A largely nonpolar protein surface with charged side chains along its rim poses a double problem: a binder must cover the greasy middle closely while giving the polar edge partners or access to water. The site considered here is of that kind, and belongs to a universal stress protein family member from Hyphomicrobiales.

Target sequence: MSDMTAKETEMAKDTDAAPIKRRKFLVVVDETSECEVAIHFAARRARHTKGGLVLLAALEPGGFEHWLGVENLMKEEAREEAERILHRHAARVNEVSGLMPELEIREGTKSDIVKAMIKEDPAISILVLAAGTGKEGPGPLVQMAAAGVGAGFSIPVTVVPGSLSEDEIHDLA

The starting design is a 74-residue minibinder: SDYFEGRIYTVTDDDGEEVEAEAIKSYLLWYDEDEDRYLYVVLFRSGDDYFLRIVATKNPDDPDPFEPTFFADR

Predicted complex (target, then binder):
Amino acid sequence: MSDMTAKETEMAKDTDAAPIKRRKFLVVVDETSECEVAIHFAARRARHTKGGLVLLAALEPGGFEHWLGVENLMKEEAREEAERILHRHAARVNEVSGLMPELEIREGTKSDIVKAMIKEDPAISILVLAAGTGKEGPGPLVQMAAAGVGAGFSIPVTVVPGSLSEDEIHDLA
Amino acid sequence: SDYFEGRIYTVTDDDGEEVEAEAIKSYLLWYDEDEDRYLYVVLFRSGDDYFLRIVATKNPDDPDPFEPTFFADR
């Protein structure tokens, strides 16, 4: 009879005995419809993997016009609007997954913020980006992720197309 | 184009491990005129796991099957 003793098996399962990884999906959010799809996908993935979710609103110079449709919006007004957006998304995340997402508002370029957050919190293990379907392209972070090795991030990047249907989300996440 | 479907690629899974995964479906996002390439999201399957990744190719109808560009990490 070839076998290992139960004692030896229990002691030798270092990788199985490792704490369950508490991984967090980082989603860069805004008010777009494709972002709603990406958040839904990420919330289901986080629930399925028993992980967490971080929703990031980036306050970029000049980028506020696309979010709020108001040029020259003051920083404080932009921050208040980002808070409303994040809370709305957080409520939806809780409704569909039961998760309480972490909410982050950071000032700066999206890529710098994302890289800093990944460095600060090693539990952030998946970056989730929404891909738009507009003629101007799928968005700057997706384009950066597609630009090649070395321009990317140190963690896997899930790109969720805005055309993903509810049925596809249910089947894939 | 369904160029990717059925082909096996080495990709990074959601745990950060390189795995061999089958491309199941692709979603054309955009043609990037500046880089002269097509951007797709590709659905990969490895065992029972699924994950979505961005892929760029200059030749969507006949791309090099071992040189698809994956930009998500590193």

All structures and binding outcomes here come from computer prediction, and none has been measured in an experiment.

The binder initially presents a face of β-strands. Its second strand carries Y27, L29 and W30, which meet the target around P161, A131 and P138, respectively. Its third contributes L39, V41 and L43, and its fourth Y50, L52, R53 and I54. At the rim, binder D14, D15 and K25 form salt bridges with target R45, R23 and E168. Each variant is built on, and compared with, the best design so far, called the incumbent.

In terms of binding the target, Y27F+F70L presumably makes the binder superior to the starting design. Binder F27 still rests against target P161 and L164 but, lacking the hydroxyl, gives up the hydrogen bond to E168. Binder loop position 70 has no lasting contact before or after, while binder Y50 gains a backbone hydrogen bond to target R45. These contacts do not reveal which replacement helps. Both are carried forward.

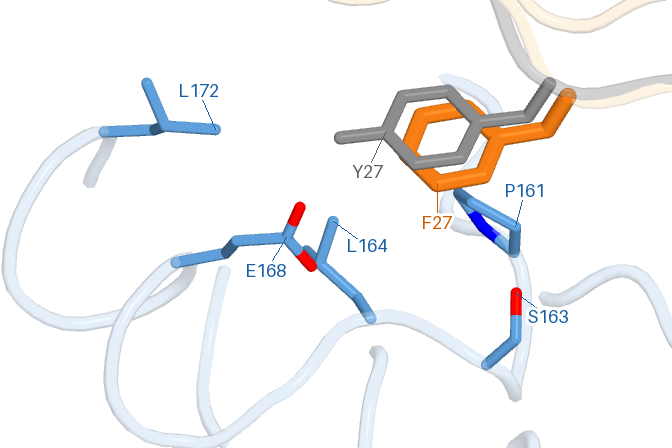
Y27F beside target P161, L164 and E168, with the old side chain gray, the new one orange and target residues blue. These views use one predicted model apiece and draw its polar contacts as dashes; the text counts only contacts that most of the models share.

Introducing D15E+L28I+D32E+A56L is predicted to lower affinity sharply. Binder loop residue D15 pairs with target R23 in the incumbent, whereas the other replaced residues only graze the target. The variant has no reliable modelled placement, so the cause cannot be traced, even though most of these replacements look conservative.

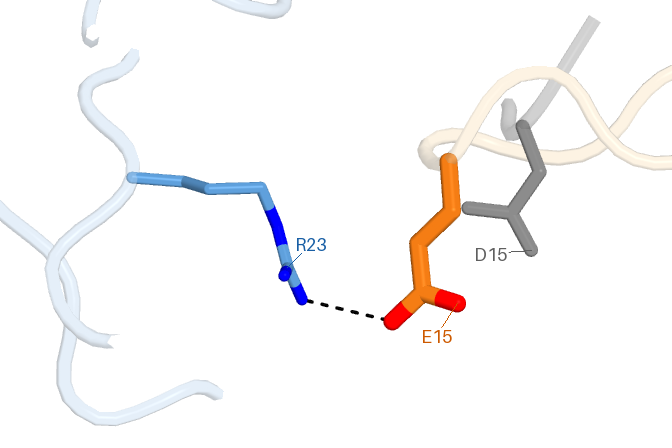
D15E and target R23.

The V41T+L43V+R45K+Y50I variant probably binds about as strongly as the incumbent, which stays. Binder T41 remains against target P161 and hydrogen-bonds to the backbone of V159, perhaps compensating for lost nonpolar contact. The smaller binder residues V43 and I50 both still reach target L172, suggesting that this patch does not need an aromatic partner at 50. Binder position 45 stays out of steady contact.

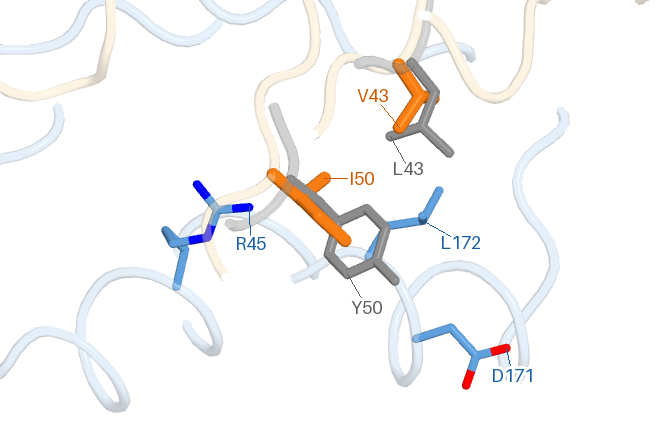
Y50I and L43V near target R45, D171 and L172.

Relative to the incumbent, F27M+L28Y+V41I+A72S seems to leave complex formation essentially unaffected in the model. Binder M27 keeps target P161 but loses L164, and binder I41 covers target V159 and P161 just as valine does. Neither Y28 nor S72 of the binder engages the target. Position 41 apparently has room for another methyl group, but nothing is carried forward.

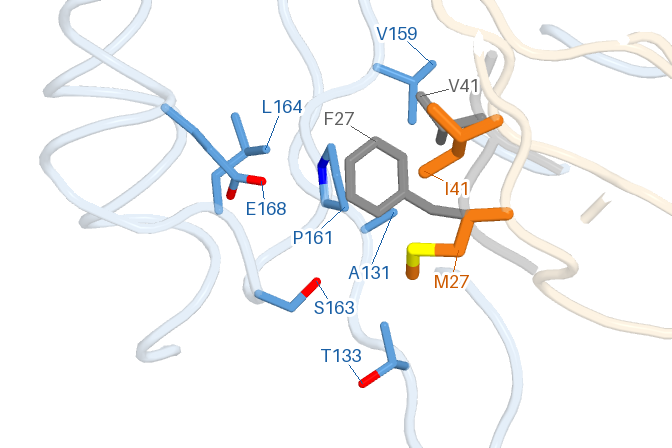
F27M and V41I near target V159, P161 and L164.

For the Y3A+F27Y+L43A+Y50I variant, the interface is predicted to bind better. The restored binder Y27 regains its hydrogen bond to target E168 and now lies against P161, L164, E168 and L172. Binder A43 only brushes target L172, I50 preserves the contacts of the tyrosine it replaces, and position 3 makes none. Trimming positions 43 and 50 may let the ring at 27 settle closer to the target's final helix, although no replacement is tested alone. This variant becomes the incumbent.

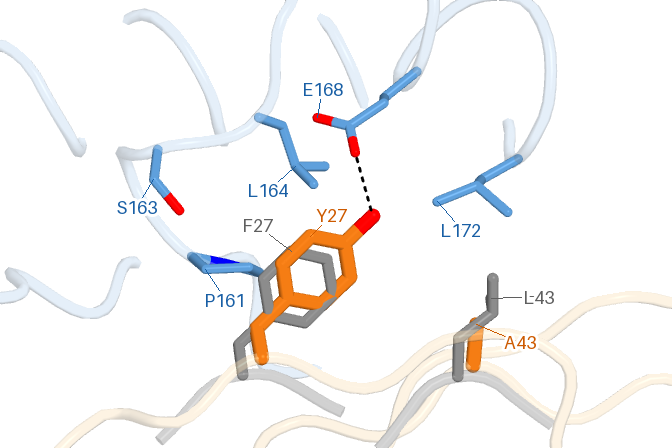
F27Y and L43A beside target P161, L164, E168 and L172.

Y27F+V41T+T69P+L70F presumably makes the binder inferior to the incumbent at binding the target. Binder F27 keeps the ring contacts but loses the hydrogen bond to target E168, while T41 again bonds to the backbone of target V159. The binder's loop at 69 and 70 loses its light touch near target G148, and binder W30 loses target Q143. Since Y27F also appeared in an improved variant, the missing hydroxyl is an incomplete explanation.

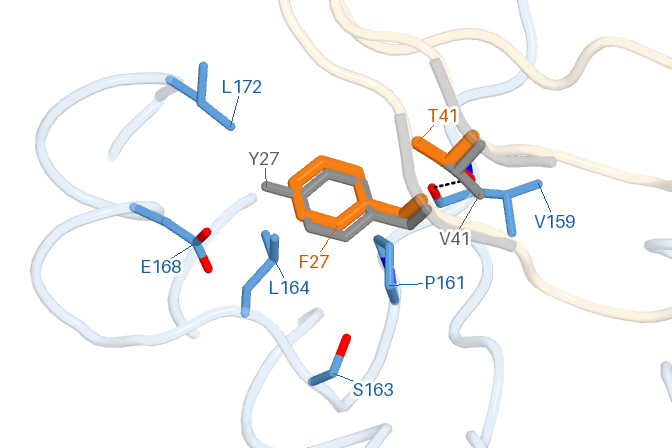
Y27F and V41T near target V159, P161 and E168.

Introducing L29K+R53Y+I54Y+R74H greatly lowers the computed affinity. Binder K29 abandons target A131 and P161, a nonpolar patch with little to offer a charge. Binder Y53 trades a hydrogen bond to target T158 for contact with P156 and V157, and the bulkier Y54 loses target V142 and A145. Binder Y27 also parts from target E168, while position 74 remains unengaged. Damage to several central contacts plausibly adds up.

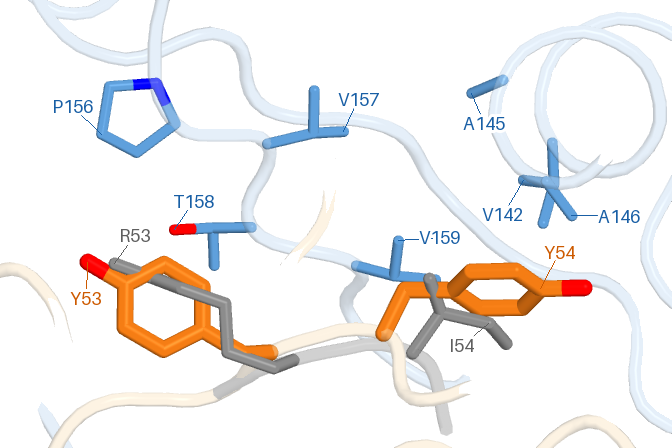
I54Y and R53Y among target V142, A145, A146, V157, T158 and V159.

The T69P+L70H variant probably binds as strongly as the incumbent and is not adopted. Both binder loop positions merely skim the target around G148, before and after. Such glancing contact would be expected to tolerate quite different side chains.

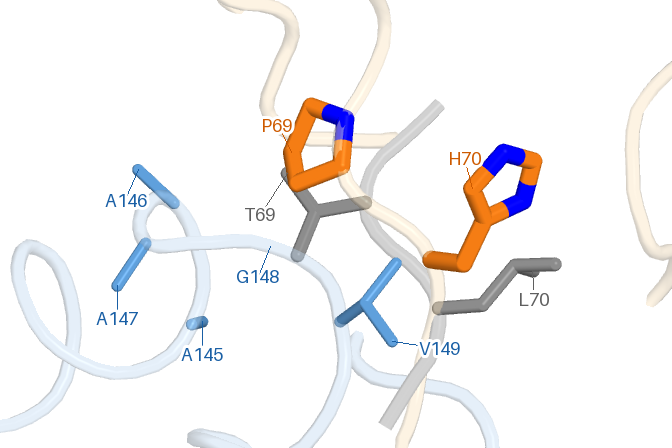
L70H and T69P near target A145, A146, G148 and V149.

In the prediction, W30G+R53W+T69P+F71V seems to disfavor complex formation relative to the incumbent. Glycine at binder position 30 removes the indole that covers target G137, P138 and Q143. Binder W53 loses the hydrogen bond to target T158, V71 no longer holds target V157, and P69 makes no steady contact. Proline at 69 was just tolerated, so the other replacements are likelier causes.

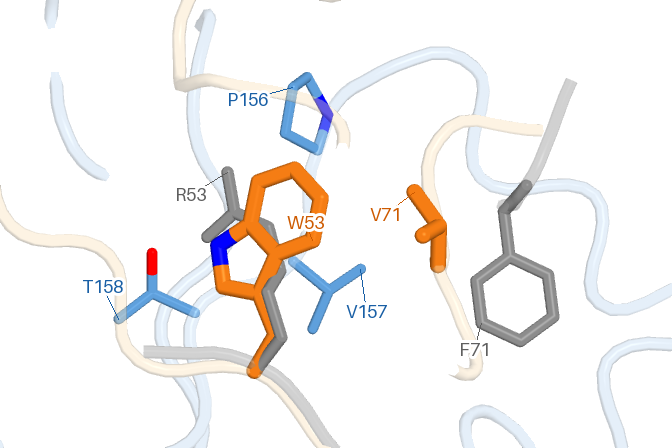
F71V and R53W near target P156, V157 and T158, with the old binder laid onto the new pose.

With Y27L+R37V, the modelled interface binds worse. Binder L27 retains target P161 but no longer reaches L164, E168 or L172, and binder position 37 gives up only a faint touch on target A146 and A147. Binder W30, L39 and I50 lose contacts too. Leucine likely cannot span the surface that a ring covers in this incumbent, although R37V may contribute.

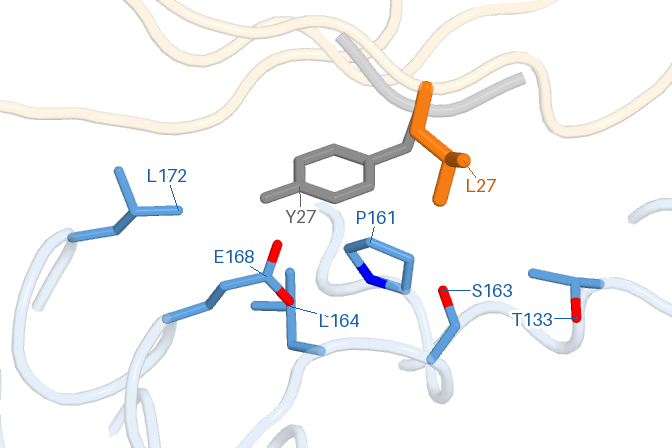
Y27L beside target P161, L164, E168 and L172.

In binding the target, Y27F+I54F presumably leaves the binder inferior to the incumbent. Binder F27 again keeps its nonpolar contacts without the hydrogen bond to target E168. Binder F54 touches target V142, A146 and V159 but loses A145, as tyrosine did. A rigid ring may fit between this target helix and strand less well than branched isoleucine does.

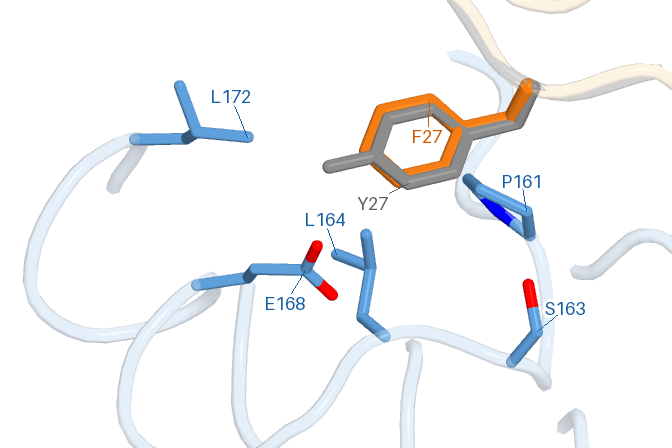
Y27F next to target P161, L164, E168 and L172.

Introducing D15Y+E67V is expected to keep affinity about where it is, so the incumbent stands. Binder Y15 exchanges the salt bridge with target R23 for a backbone hydrogen bond to it and contact with target T49. Binder T12 and D14 pick up nearby contacts, while position 67 has none. This rim salt bridge therefore looks replaceable.

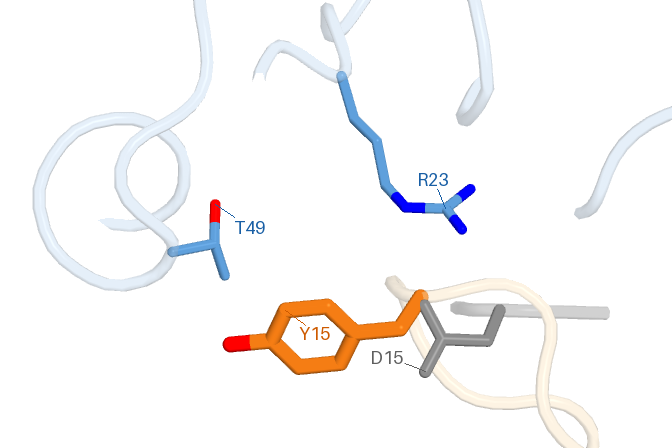
D15Y with target R23 and T49.

The K25R+Y27F variant probably binds about as strongly as the incumbent and does not displace it. Binder R25 preserves the salt bridge with target E168 and also lies against that residue, while F27 again forfeits its hydrogen bond. Either the hydroxyl is worth little or arginine makes up for it. In both readings, Y27F+I54F more likely suffered from the change at 54.

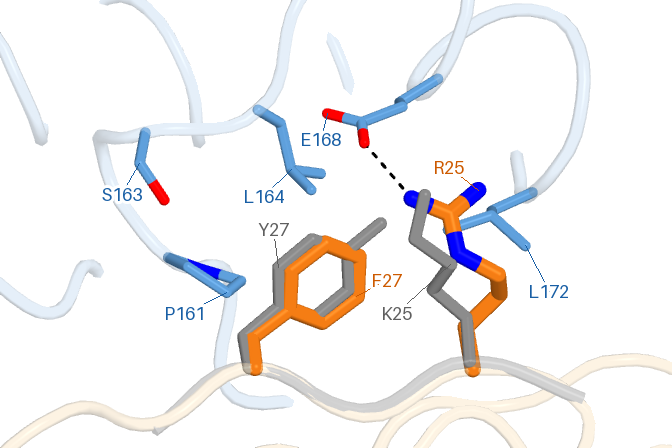
Y27F and K25R around target P161, L164 and E168.

Relative to the incumbent, L29W+L52Y+F71L+R74W appears to strongly disfavor the predicted complex, and no trustworthy binding arrangement emerges. In the incumbent, binder L29 sits against target A131 and P161, L52 against F41, and F71 against V157, while R74 is free. Enlarging both strand leucines could crowd the interface, but there are no new contacts to confirm this.

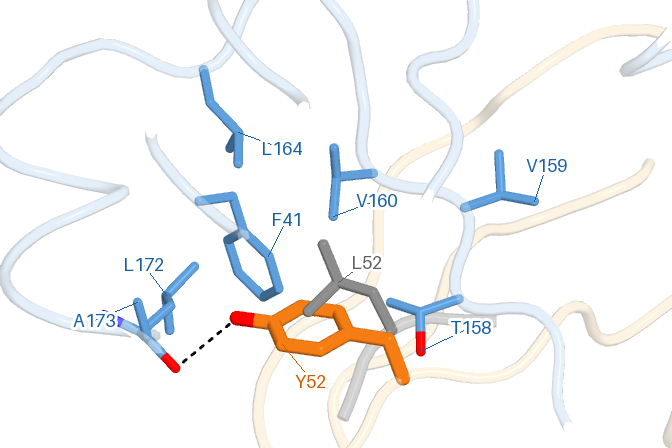
L52Y near target F41, V159 and V160.

For L39M+L52I+R53E+L70Y, the interface is computed to bind far worse. Binder M39 loses target P138 and scarcely reaches A146, and E53 loses the hydrogen bond to target T158. Binder I52 still meets target F41, and Y70 finds target A145 and V157, but the whole binder shifts, and its D14 and D15 let go of target I126 and R23. New loop contacts apparently cannot offset the losses along the strands and rim.

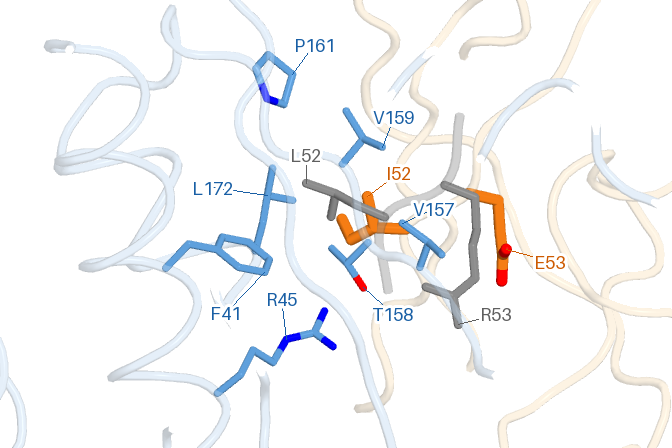
L52I and R53E near target F41, V157 and T158.

As a partner for the target, W30F+V41I+D49E+R74Y presumably makes the binder inferior to the incumbent. Binder F30 keeps target P138 but loses G137 and Q143, suggesting that this loop and helix suit the broader indole. Binder E49 fails to keep the salt bridge that D49 forms with target R45, despite having the same charge. Binder I41 holds valine's contacts and Y74 makes none, which points to positions 30 and 49 without separating them.

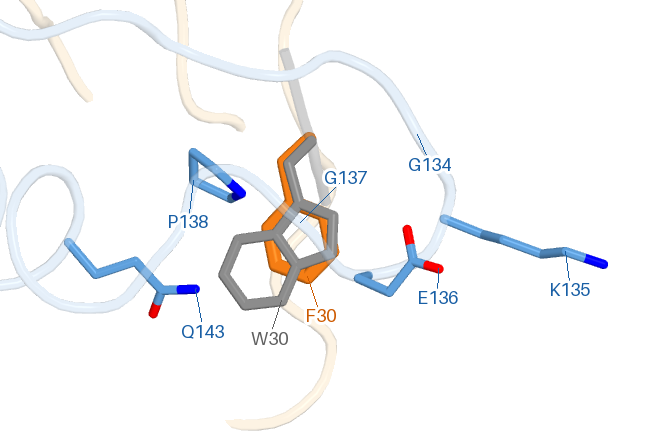
W30F beside target G137, P138 and Q143.

Introducing R37F+L52D+I54Y+F71Y drastically lowers predicted affinity and leaves no credible model of the complex. L52D puts a charge where binder leucine meets target F41, and burying a carboxylate without a partner is generally costly. I54Y again puts a ring in the space facing target V142 and A145. Either could explain the result, though the changes at binder positions 37 and 71 cannot be excluded.

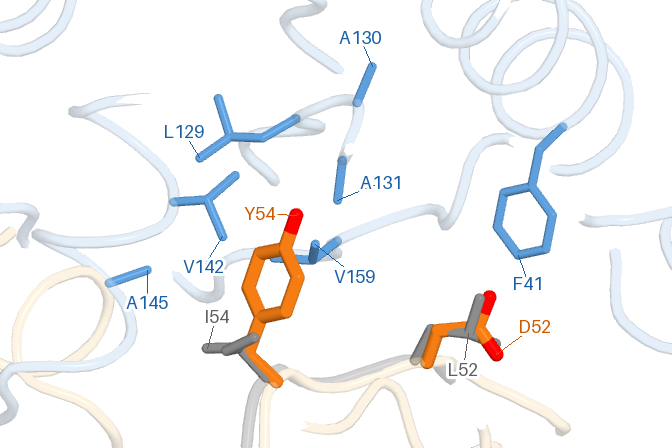
I54Y and L52D near target F41, V142, A145 and V159, with the variant laid onto the earlier design's pose.

The D13M+D14L+Y27K+A43V variant probably binds much less strongly. Binder K27 hydrogen-bonds to target S163 but gives up everything the tyrosine covers. Binder L14 moves from target I126 to P156, M13 makes no steady contact, and V43 meets target L172. The binder shifts, gaining backbone hydrogen bonds along target V157 and V159 while losing its links to R23 and T158. Losing the ring at 27 is a plausible contributor, consistent with the leucine variant.

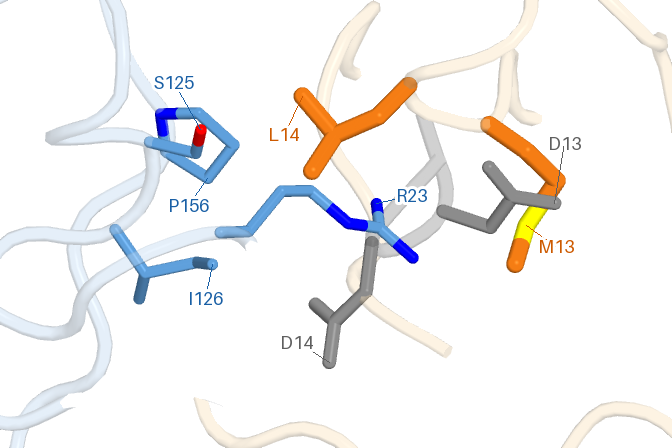
D14L and D13M near target R23, I126 and P156, with the old binder laid onto the new pose.

The best design overall is thus the incumbent established by Y3A+F27Y+L43A+Y50I. It differs from the start by Y3A+L43A+Y50I+F70L and is predicted to bind far better, through a confidently modelled interface.

Final sequence: SDAFEGRIYTVTDDDGEEVEAEAIKSYLLWYDEDEDRYLYVVAFRSGDDIFLRIVATKNPDDPDPFEPTLFADR

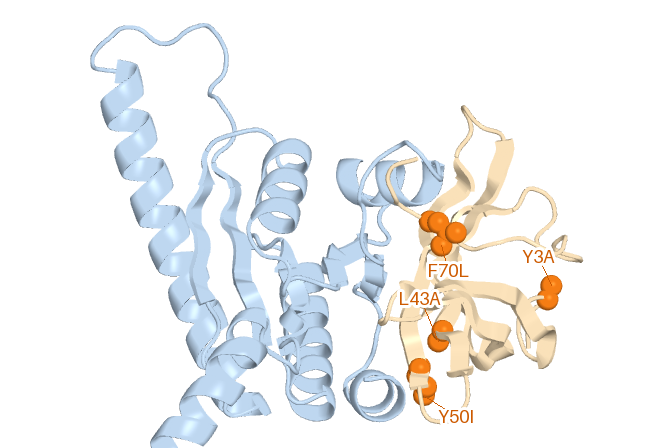
The whole final complex, with the target pale blue, the binder pale orange and side chains that differ from the start as orange spheres.

The predictions favor a binder that covers this target's nonpolar surface with closely fitted side chains. They favor a ring at binder position 27 across target P161, L164, E168 and L172, with tyrosine adding a hydrogen bond that is not always needed, and tryptophan at 30 over target P138 and Q143. The center appears to want aliphatic residues: leucine at binder positions 29, 39 and 52, valine or a similar β-branched residue at 41, and isoleucine at 54 against target V142, A145, A146 and V159. Alanine at 43 and isoleucine at 50 suffice near target L172, and binder F71 covers target V157.

At the polar edge, the predictions favor keeping binder R53 for target T158, D49 for target R45, and lysine or arginine at 25 for target E168, while binder positions 15, 69 and 70 allow more freedom. Because replacements always came in groups, each preference is an inference. The changes to avoid appear to be charges at binder positions 27, 29 or 52, aromatic rings at 29, 52 or 54, and the loss of ring surface at 27 or 30.